The binder covers a surface made mostly of β-strands, where aromatic and aliphatic side chains lie among serines and threonines and the adjoining loops add a few charges. This surface belongs to a bacterial DUF1579 domain-containing protein, and the binder is a 122-residue nanobody (VHH). All structures and binding effects here are predictions, not measurements, and may be mistaken.

Target sequence: MITLLFTTSLVQASQTPACNTEQHRAFDFWLGNWQVFKADGSLAGSNRISLAQNGCVLTEQYRTPGGFNGQSLNMFDSNRGLWHQTWVDNSGSLLLLEGNIVDNDMLLSGAITTAEGEVQQQRIRWTPNQDGSIRQHWQAQMADGNWVTLFDGLYKKVADHNKEGN

Starting nanobody: QVQLVESGGGLVQAGGSLRLSCAASGLTVSRYALGWFRQAPGKEREFVAAIDTGGITDYADSVKGRFTISRDNSKNTQYLQMNSLKPEDTAVYYCAAGLGGGGGGHYLLLYWGQGTQVTVSS

Computed backbone of the complex, before any changes:
Amino acid sequence: MITLLFTTSLVQASQTPACNTEQHRAFDFWLGNWQVFKADGSLAGSNRISLAQNGCVLTEQYRTPGGFNGQSLNMFDSNRGLWHQTWVDNSGSLLLLEGNIVDNDMLLSGAITTAEGEVQQQRIRWTPNQDGSIRQHWQAQMADGNWVTLFDGLYKKVADHNKEGN
Amino acid sequence: QVQLVESGGGLVQAGGSLRLSCAASGLTVSRYALGWFRQAPGKEREFVAAIDTGGITDYADSVKGRFTISRDNSKNTQYLQMNSLKPEDTAVYYCAAGLGGGGGGHYLLLYWGQGTQVTVSS
């Protein structure tokens, strides 16, 4: 008498997205397709911010008319309770930033080492405005403690008249 | 060792001109985005002009049409030609070199000069 053993395979029950907390959604105001303007109103570039990795990562694709392009990966590191950004670009920059929400803004900071061996602090603040625009304000700290603005951009959403290929 | 050394600052009457120079050593200027910043007493250091590796220039609104940034790769030097100077142009001017650009103003500045004073009398 041959007994057939059938095994029921339990599907792994991990169907809940791993990155669905309020902390993971804190940067979602940045999602979208953007035109980015300088303080004088001229176009700086375009930026596409998308969710990836089942909502665990925000990706950035920044492009300019003059051919400078850059990318970032942005994630909430729940083990440390911090947001992290890695920025890379086609001029060879690397910028590593960490931080969190402060007064409804995302504030990320990090350090670079200058050629003279000095540590220079960098900070970037993303401010969501009531009209749906975003200010991105990037500063570096000089040795005397004063801050200098490296980039001050205003993000305006691209009007989405072409949903689903229209 | 990388050094950026500004020269050409000084006192000038309103409406006058100055040409600032920034000589580099320890880096090759053709491989960097180059720029000028200025700082007046009691104010933050502010952007003035930049030129990227492809020759794309960018200017602050307050200086457009009056200032011109350029570079001479054979002399490893950048320049800021400042025309039609106004008293509000009075500041310490710093040259810088870094990465980024494309006319989009996204610069990671890695090197700074020590500054040169420009004073515009009324």

Numbering runs sequentially along each chain and follows no antibody scheme. Each variant is made from the baseline, meaning the best design so far, and compared with it.

G100F puts an aromatic ring on a CDR3 glycine whose backbone hydrogen-bonds to target Ser91. With this substitution, the nanobody is predicted to bind less strongly. Phe100 rests against target Phe68, but the Ser91 bond is gone, binder His106 leaves target Phe68 and Trp87, and binder Gly102 loses its bond to target Thr64. The ring probably competes for a surface that the loop already uses.

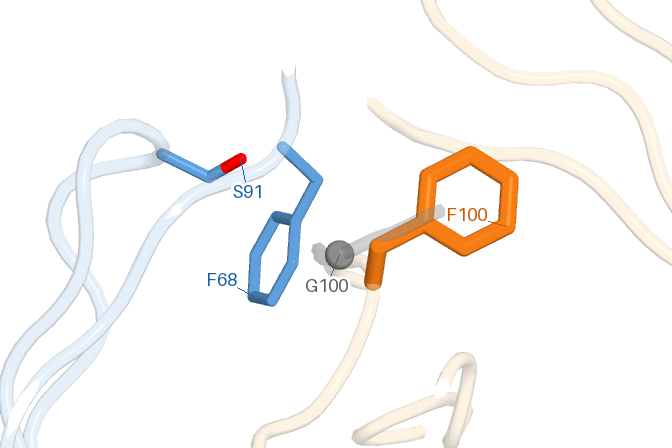
G100F beside target Phe68 and Ser91, with the old residue in gray, the new side chain in orange and target residues in blue. The close-ups each come from a single predicted structure, whose polar contacts are dashed; the description keeps to bonds found in a majority of the models.

L99R replaces a CDR3 leucine that lies against target Ser93. Benchmarked against the baseline, the variant ranks higher for predicted binding, and it is carried forward. Arg99 reaches target Ser91 as well as Ser93, although binder Leu109 and Trp112 lose contact with target Leu150 and Val148, respectively. A long side chain with a polar tip plausibly suits these serines better than leucine does.

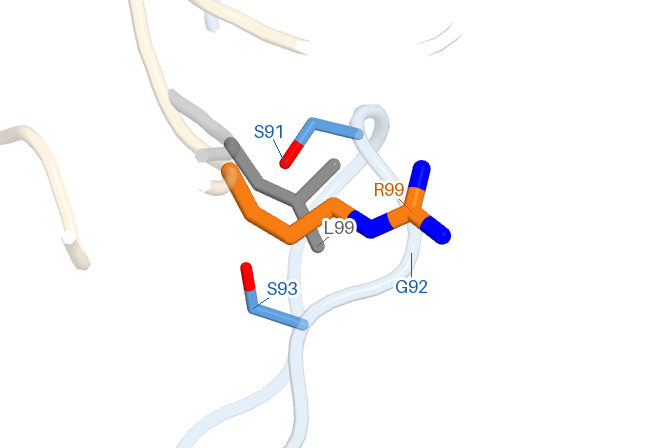
L99R with target Ser91, Gly92 and Ser93.

G102V and L108Y come together in CDR3. The Gly102 backbone hydrogen-bonds to target Thr64 and Gly66, while Leu108 sits among target Ile112, Gln122 and Trp138. For this variant, computed affinity falls sharply. Val102 finds no lasting contact, and Tyr108 trades Gln122 for packing and a hydrogen bond at target Ser93. Elsewhere, binder Gly103 loses its backbone bond to target Lys38, while binder Gly104 gains one to target Tyr62. Added bulk at either position could be rearranging the loop.

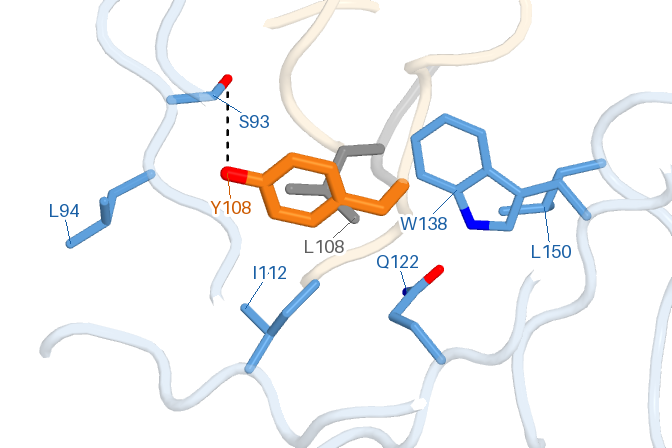
L108Y with target Ser93, Ile112, Gln122 and Trp138.

D58E lengthens the CDR2 aspartate that forms a salt bridge with target Lys38, and Y107I replaces a CDR3 tyrosine that only grazes target Trp138 and Leu150. The prediction is a steep decline from the baseline. The variant cannot be placed reliably on the target, so there are no contacts to explain the loss.

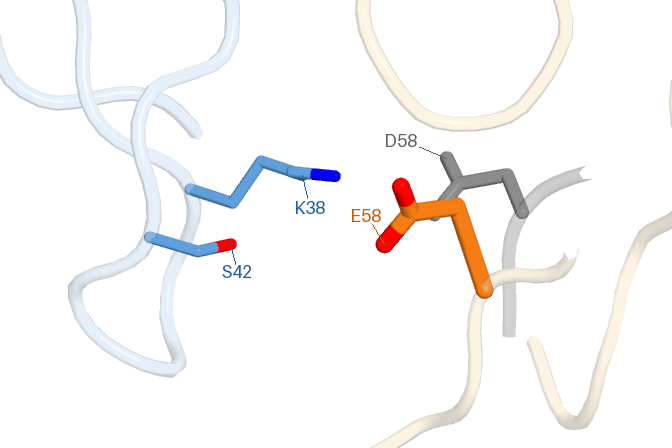
D58E near target Lys38 and Ser42.

D58E is next paired with Y107R, again altering the partner of target Lys38 and the tyrosine beside target Trp138 and Leu150. Modelled affinity worsens greatly. Yet Glu58 keeps the salt bridge, Arg107 hydrogen-bonds to the Leu150 backbone, and binder Gly104 gains a backbone bond to target Tyr62. These contacts do not account for the result. One possibility is that the ring at 107 helps shape CDR3.

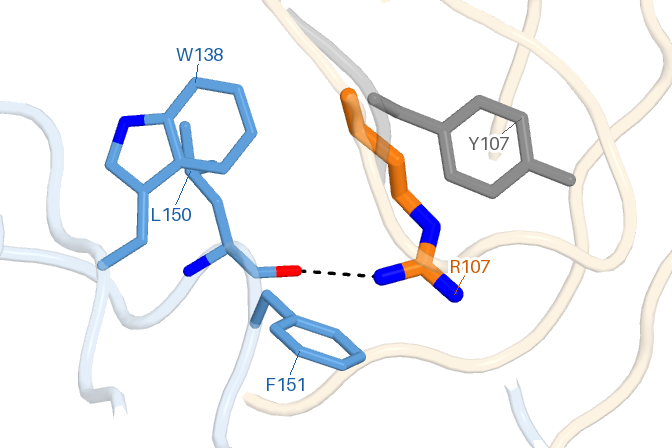
Y107R with target Trp138, Leu150 and Phe151.

G105Q adds a side chain where CDR3 brushes target Leu150 and Phe151, and L110I changes the branching of a leucine resting on target Ile112. The pair improves predicted affinity and enters the baseline. Gln105 hydrogen-bonds to the Leu150 backbone and lies against Phe151, Ile110 stays on Ile112, and binder Gln1 now meets target Glu116. An amide is a natural partner for exposed strand backbone, which may explain the gain, but neither substitution is tested alone.

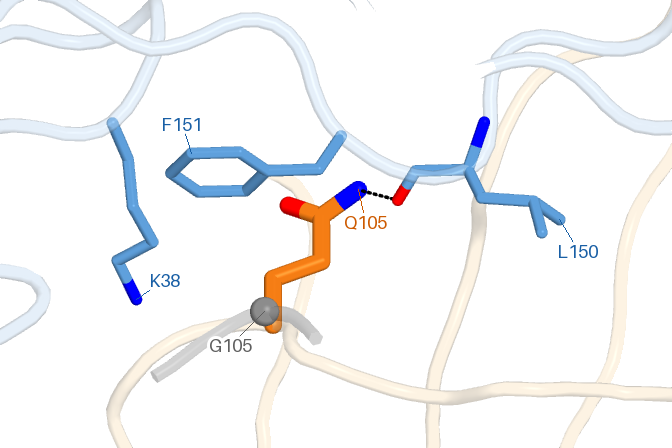
G105Q with target Lys38, Leu150 and Phe151.

R99K keeps the positive charge of the arginine lying on target Ser91 and Ser93, while L109F enlarges a CDR3 leucine whose backbone hydrogen-bonds to target Gln120. Edited this way, the nanobody is expected to bind more strongly, and both substitutions are kept. Lys99 touches only Ser91, and Phe109 retains the backbone bond. With no new contact, the source of the improvement is unclear.

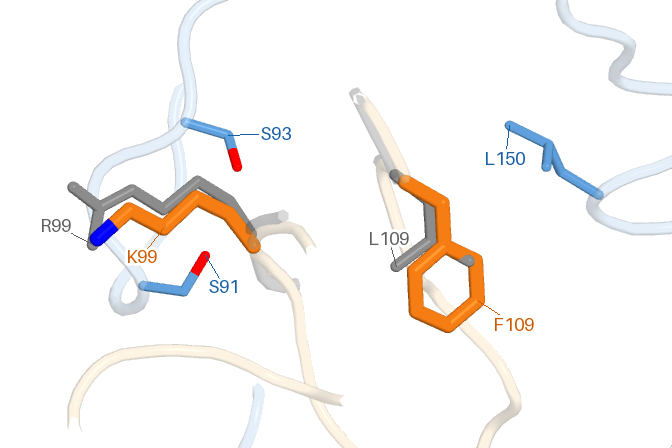
R99K and L109F with target Ser91, Ser93 and Leu150.

D58E and L108W lengthen the acid paired with target Lys38 and enlarge the leucine nestled among target Ile112, Gln122 and Trp138. Against the baseline, this variant ranks far lower for predicted binding. No dependable bound arrangement emerges. Tryptophan may be too large for the leucine's site, which would fit the earlier tyrosine variant, though both carry a second substitution.

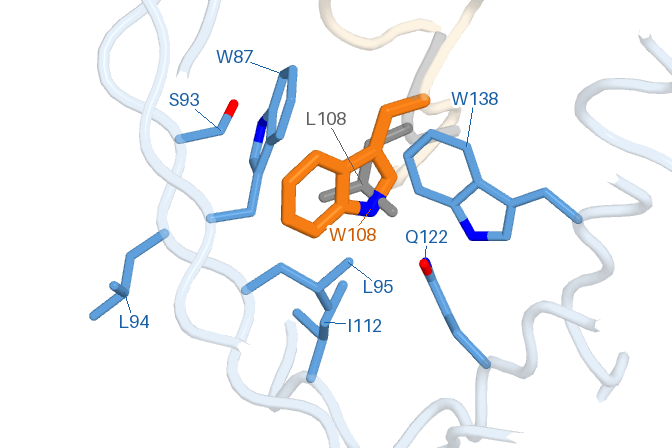
L108W with target Trp87, Ile112, Gln122 and Trp138.

G104K places a long, charged side chain in the glycine run of CDR3, where Gly104 skims target Lys38, Ala44, Tyr62, Thr64 and Phe151. Computed affinity falls steeply relative to the baseline. Lys104 merely brushes Phe151. Binder His106 gains a hydrogen bond to Tyr62, but binder Gly103 and Gln105 lose theirs to target Lys38 and Leu150, and the salt bridge from binder Lys64 to target Asp40 breaks. Glycine probably lets the loop lie closer to the surface than a large side chain allows.

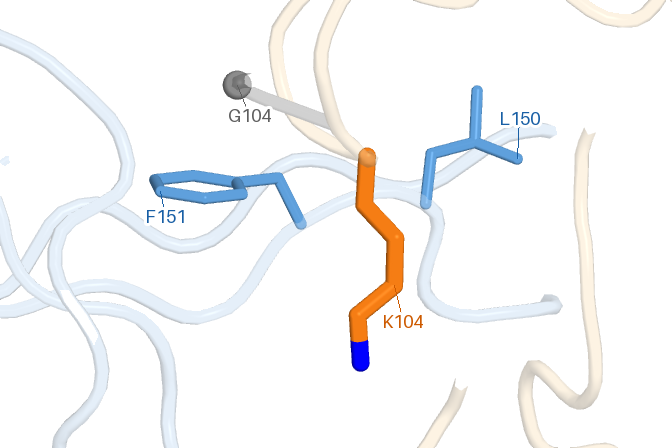
G104K near target Leu150 and Phe151, with the earlier binder laid onto the variant's pose.

Y107Q and L108P alter neighbours: the tyrosine in faint contact with target Trp138 and Leu150, and the leucine seated on target Ile112, Gln122 and Trp138. Predicted affinity shows a large decline, and the binding geometry is uncertain. Proline restricts the backbone and glutamine removes a ring, so either might unsettle this stretch of CDR3.

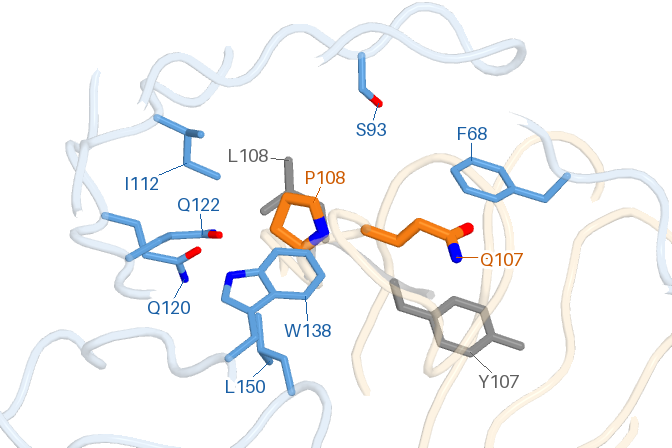
Y107Q and L108P with target Ile112, Gln122, Trp138 and Leu150.

K99G removes the side chain touching target Ser91, and Y107A trims the tyrosine near target Trp138 and Leu150 to a methyl group. Modelled affinity is much worse, and no trustworthy pose is found. The effects cannot be separated, but the result matches those of the other variants lacking an aromatic residue at 107.

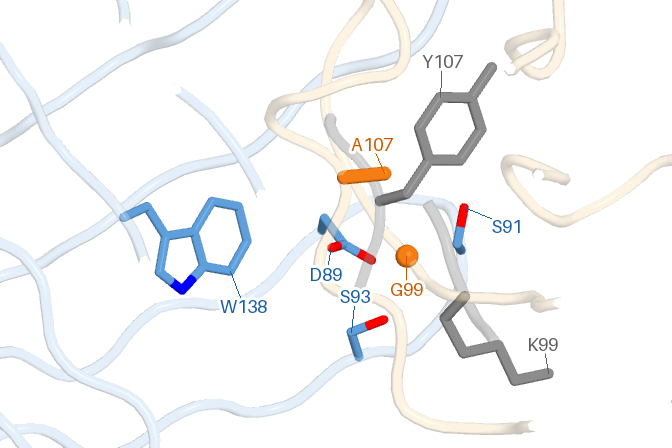
K99G and Y107A with target Asp89, Ser91, Ser93 and Trp138.

H106F and Y107F exchange one ring for another at adjacent CDR3 positions. His106 sits against target Phe68, Trp87 and Trp138, while Tyr107 lightly meets target Trp138 and Leu150. The pair leaves predicted affinity about as it is, and the baseline is unchanged. Both phenylalanines reproduce the old contacts, although binder Lys99 slips off target Ser91. This suggests that the rings matter more here than their polar groups.

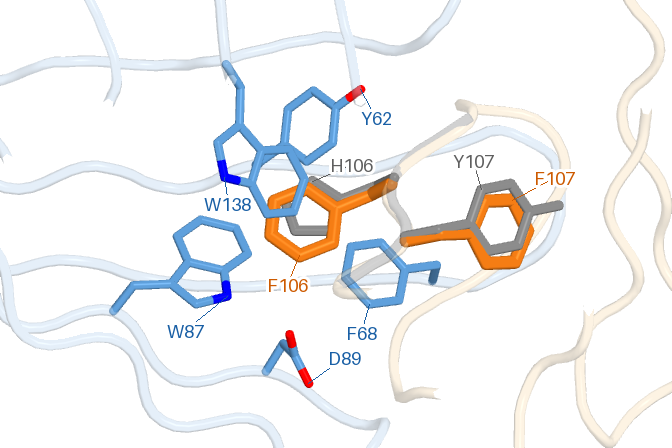
H106F and Y107F with target Tyr62, Phe68, Trp87 and Trp138.

D58Y takes away the charge that pairs with target Lys38, and G104L adds bulk to the glycine that passes close to target Lys38, Ala44, Tyr62, Thr64 and Phe151. With both substitutions, the nanobody is expected to bind far less strongly. Its position on the target is too uncertain to read contacts from. Losing the salt bridge and crowding the loop are both plausible causes.

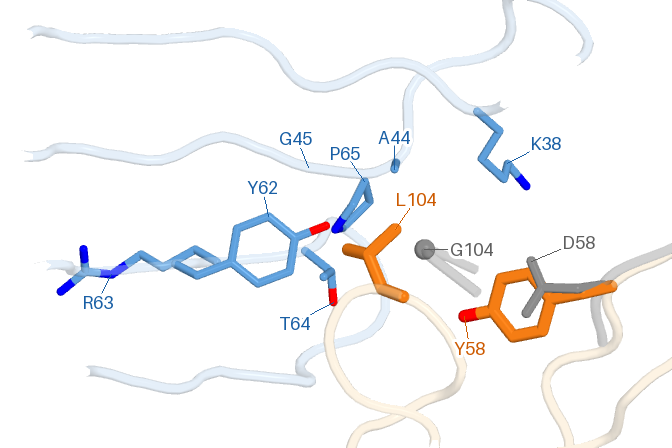
D58Y and G104L near target Lys38, Ala44, Tyr62 and Thr64, with the variant laid onto the earlier design's pose.

G104L alone changes the same lightly touching glycine while leaving binder Asp58 in place. Compared with the baseline, it ranks far lower for computed binding. Leu104 packs against target Phe151, but the nanobody shifts. Binder Gly103 and Gln105 lose their hydrogen bonds to target Lys38 and Leu150, and binder His106 leaves target Trp87. Since leucine and lysine fare alike, the likely problem is size or the loss of glycine's backbone freedom, more than charge.

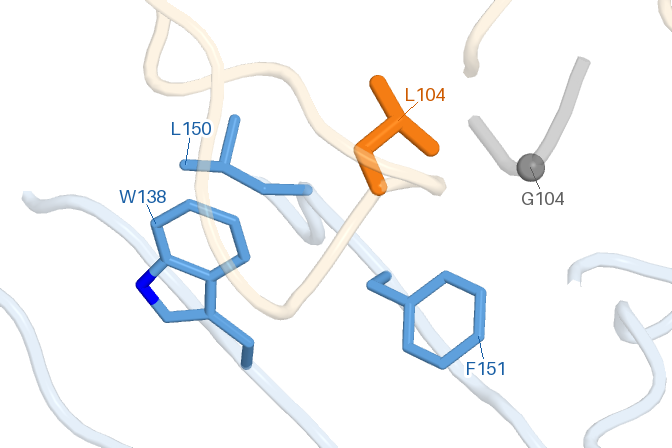
G104L near target Trp138, Leu150 and Phe151, with the earlier binder laid onto the variant's pose.

G102D and F109E introduce acids into CDR3. In this baseline Gly102 only skims target Thr64 and Gly66, and the Phe109 backbone hydrogen-bonds to target Gln120. Predicted affinity drops sharply, and no reliable complex is obtained. Aspartate may distort the glycine run, or glutamate may be poorly suited to the neighbourhood of target Ile112 and Glu116, but there are no contacts to decide the matter.

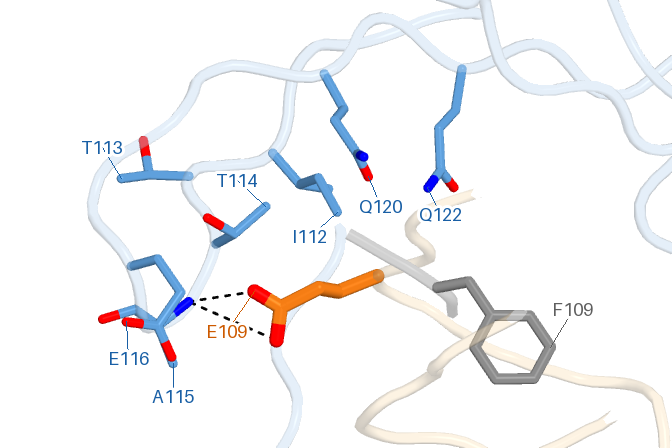
F109E with target Ile112, Thr114, Glu116 and Gln120.

D58E and G102F change the salt-bridge partner of target Lys38 and the glycine lying loosely by target Thr64 and Gly66. The computed result is a decline from the baseline. Glu58 keeps the bridge, while Phe102 makes a backbone bond to Thr64 and packs against target Gly67, Phe68, Asn90 and Ser91. However, binder Gly103 and Gln105 lose their hydrogen bonds, and binder Leu108 leaves target Gln122, so the new packing seems to cost the rest of the loop its fit. The loss is milder than in the other D58E variants, hinting that their substitutions at 107 and 108 do harm of their own.

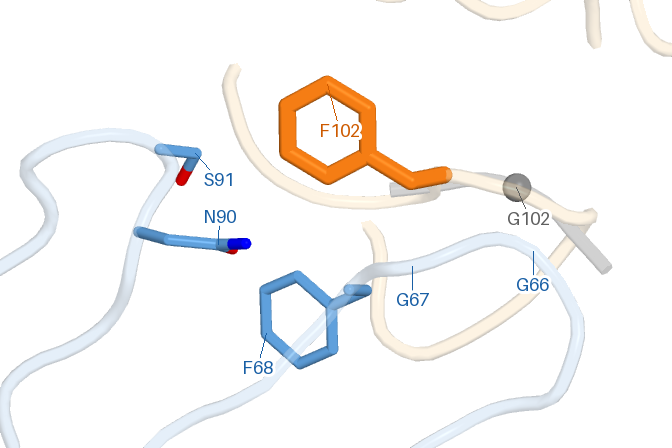
G102F with target Gly67, Phe68, Asn90 and Ser91.

G103I puts a β-branched side chain on the CDR3 glycine whose backbone hydrogen-bonds to target Lys38. The substitution weakens predicted affinity. Ile103 loses that bond and scarcely reaches target Ala44, while binder Lys99 parts from target Ser91 and binder Gln105 loses its bond to target Leu150. Isoleucine probably cannot adopt the backbone shape that glycine takes here.

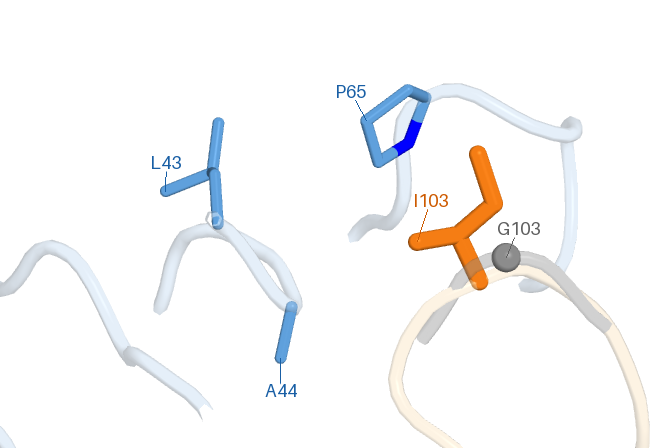
G103I with target Leu43, Ala44 and Pro65.

The best design overall carries L99K (by way of arginine), G105Q, L109F and L110I. It ranks far above the starting nanobody for predicted binding, and its interface is modelled with confidence.

Final nanobody: QVQLVESGGGLVQAGGSLRLSCAASGLTVSRYALGWFRQAPGKEREFVAAIDTGGITDYADSVKGRFTISRDNSKNTQYLQMNSLKPEDTAVYYCAAGKGGGGGQHYLFIYWGQGTQVTVSS

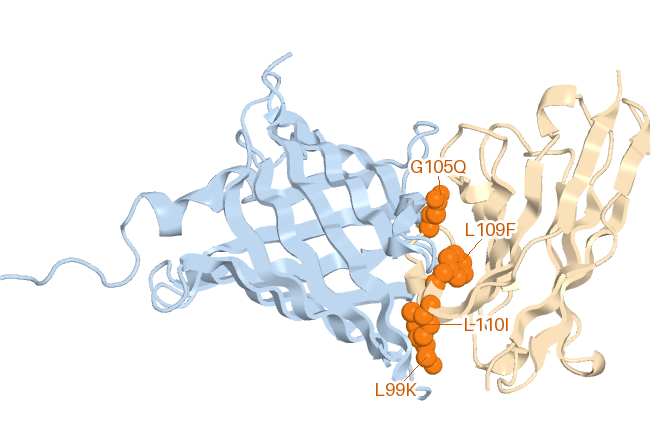
The whole final complex, with the target in pale blue, the binder in pale orange and the side chains that differ from the start as orange spheres.

Against this target, the predictions favor a CDR3 that combines close packing with hydrogen bonds involving backbone. Binder position 106 suits a ring, histidine or phenylalanine, against target Phe68, Trp87 and Trp138, and position 108 suits leucine among target Ile112, Gln122 and Trp138. Position 107 appears to need an aromatic residue despite making little contact. A long, basic side chain is favored at 99, beside target Ser91. Binder Gln105, bonded to the target's Leu150 backbone, is favored together with Ile110, as is Phe109 together with Lys99.

Around this core, the modelled interface pairs binder Asp58 with target Lys38 and binder Lys64 with target Asp40. Binder Tyr111 meets target Thr114 and Glu116, and the framework's Phe37, Arg45 and Trp112 cover the patch formed by target Met142 and Val148. Of these binder positions only 58 is varied, never alone and never with a predicted gain.

The predictions argue against large side chains at binder glycines 100, 103 and especially 104. On the weaker evidence of paired substitutions, they also disfavor replacing Gly102 or Leu108, removing the ring at 107, or placing an acid at 109. They favor keeping the glycine run small and flexible, since new packing there repeatedly comes at the expense of contacts that the loop already makes.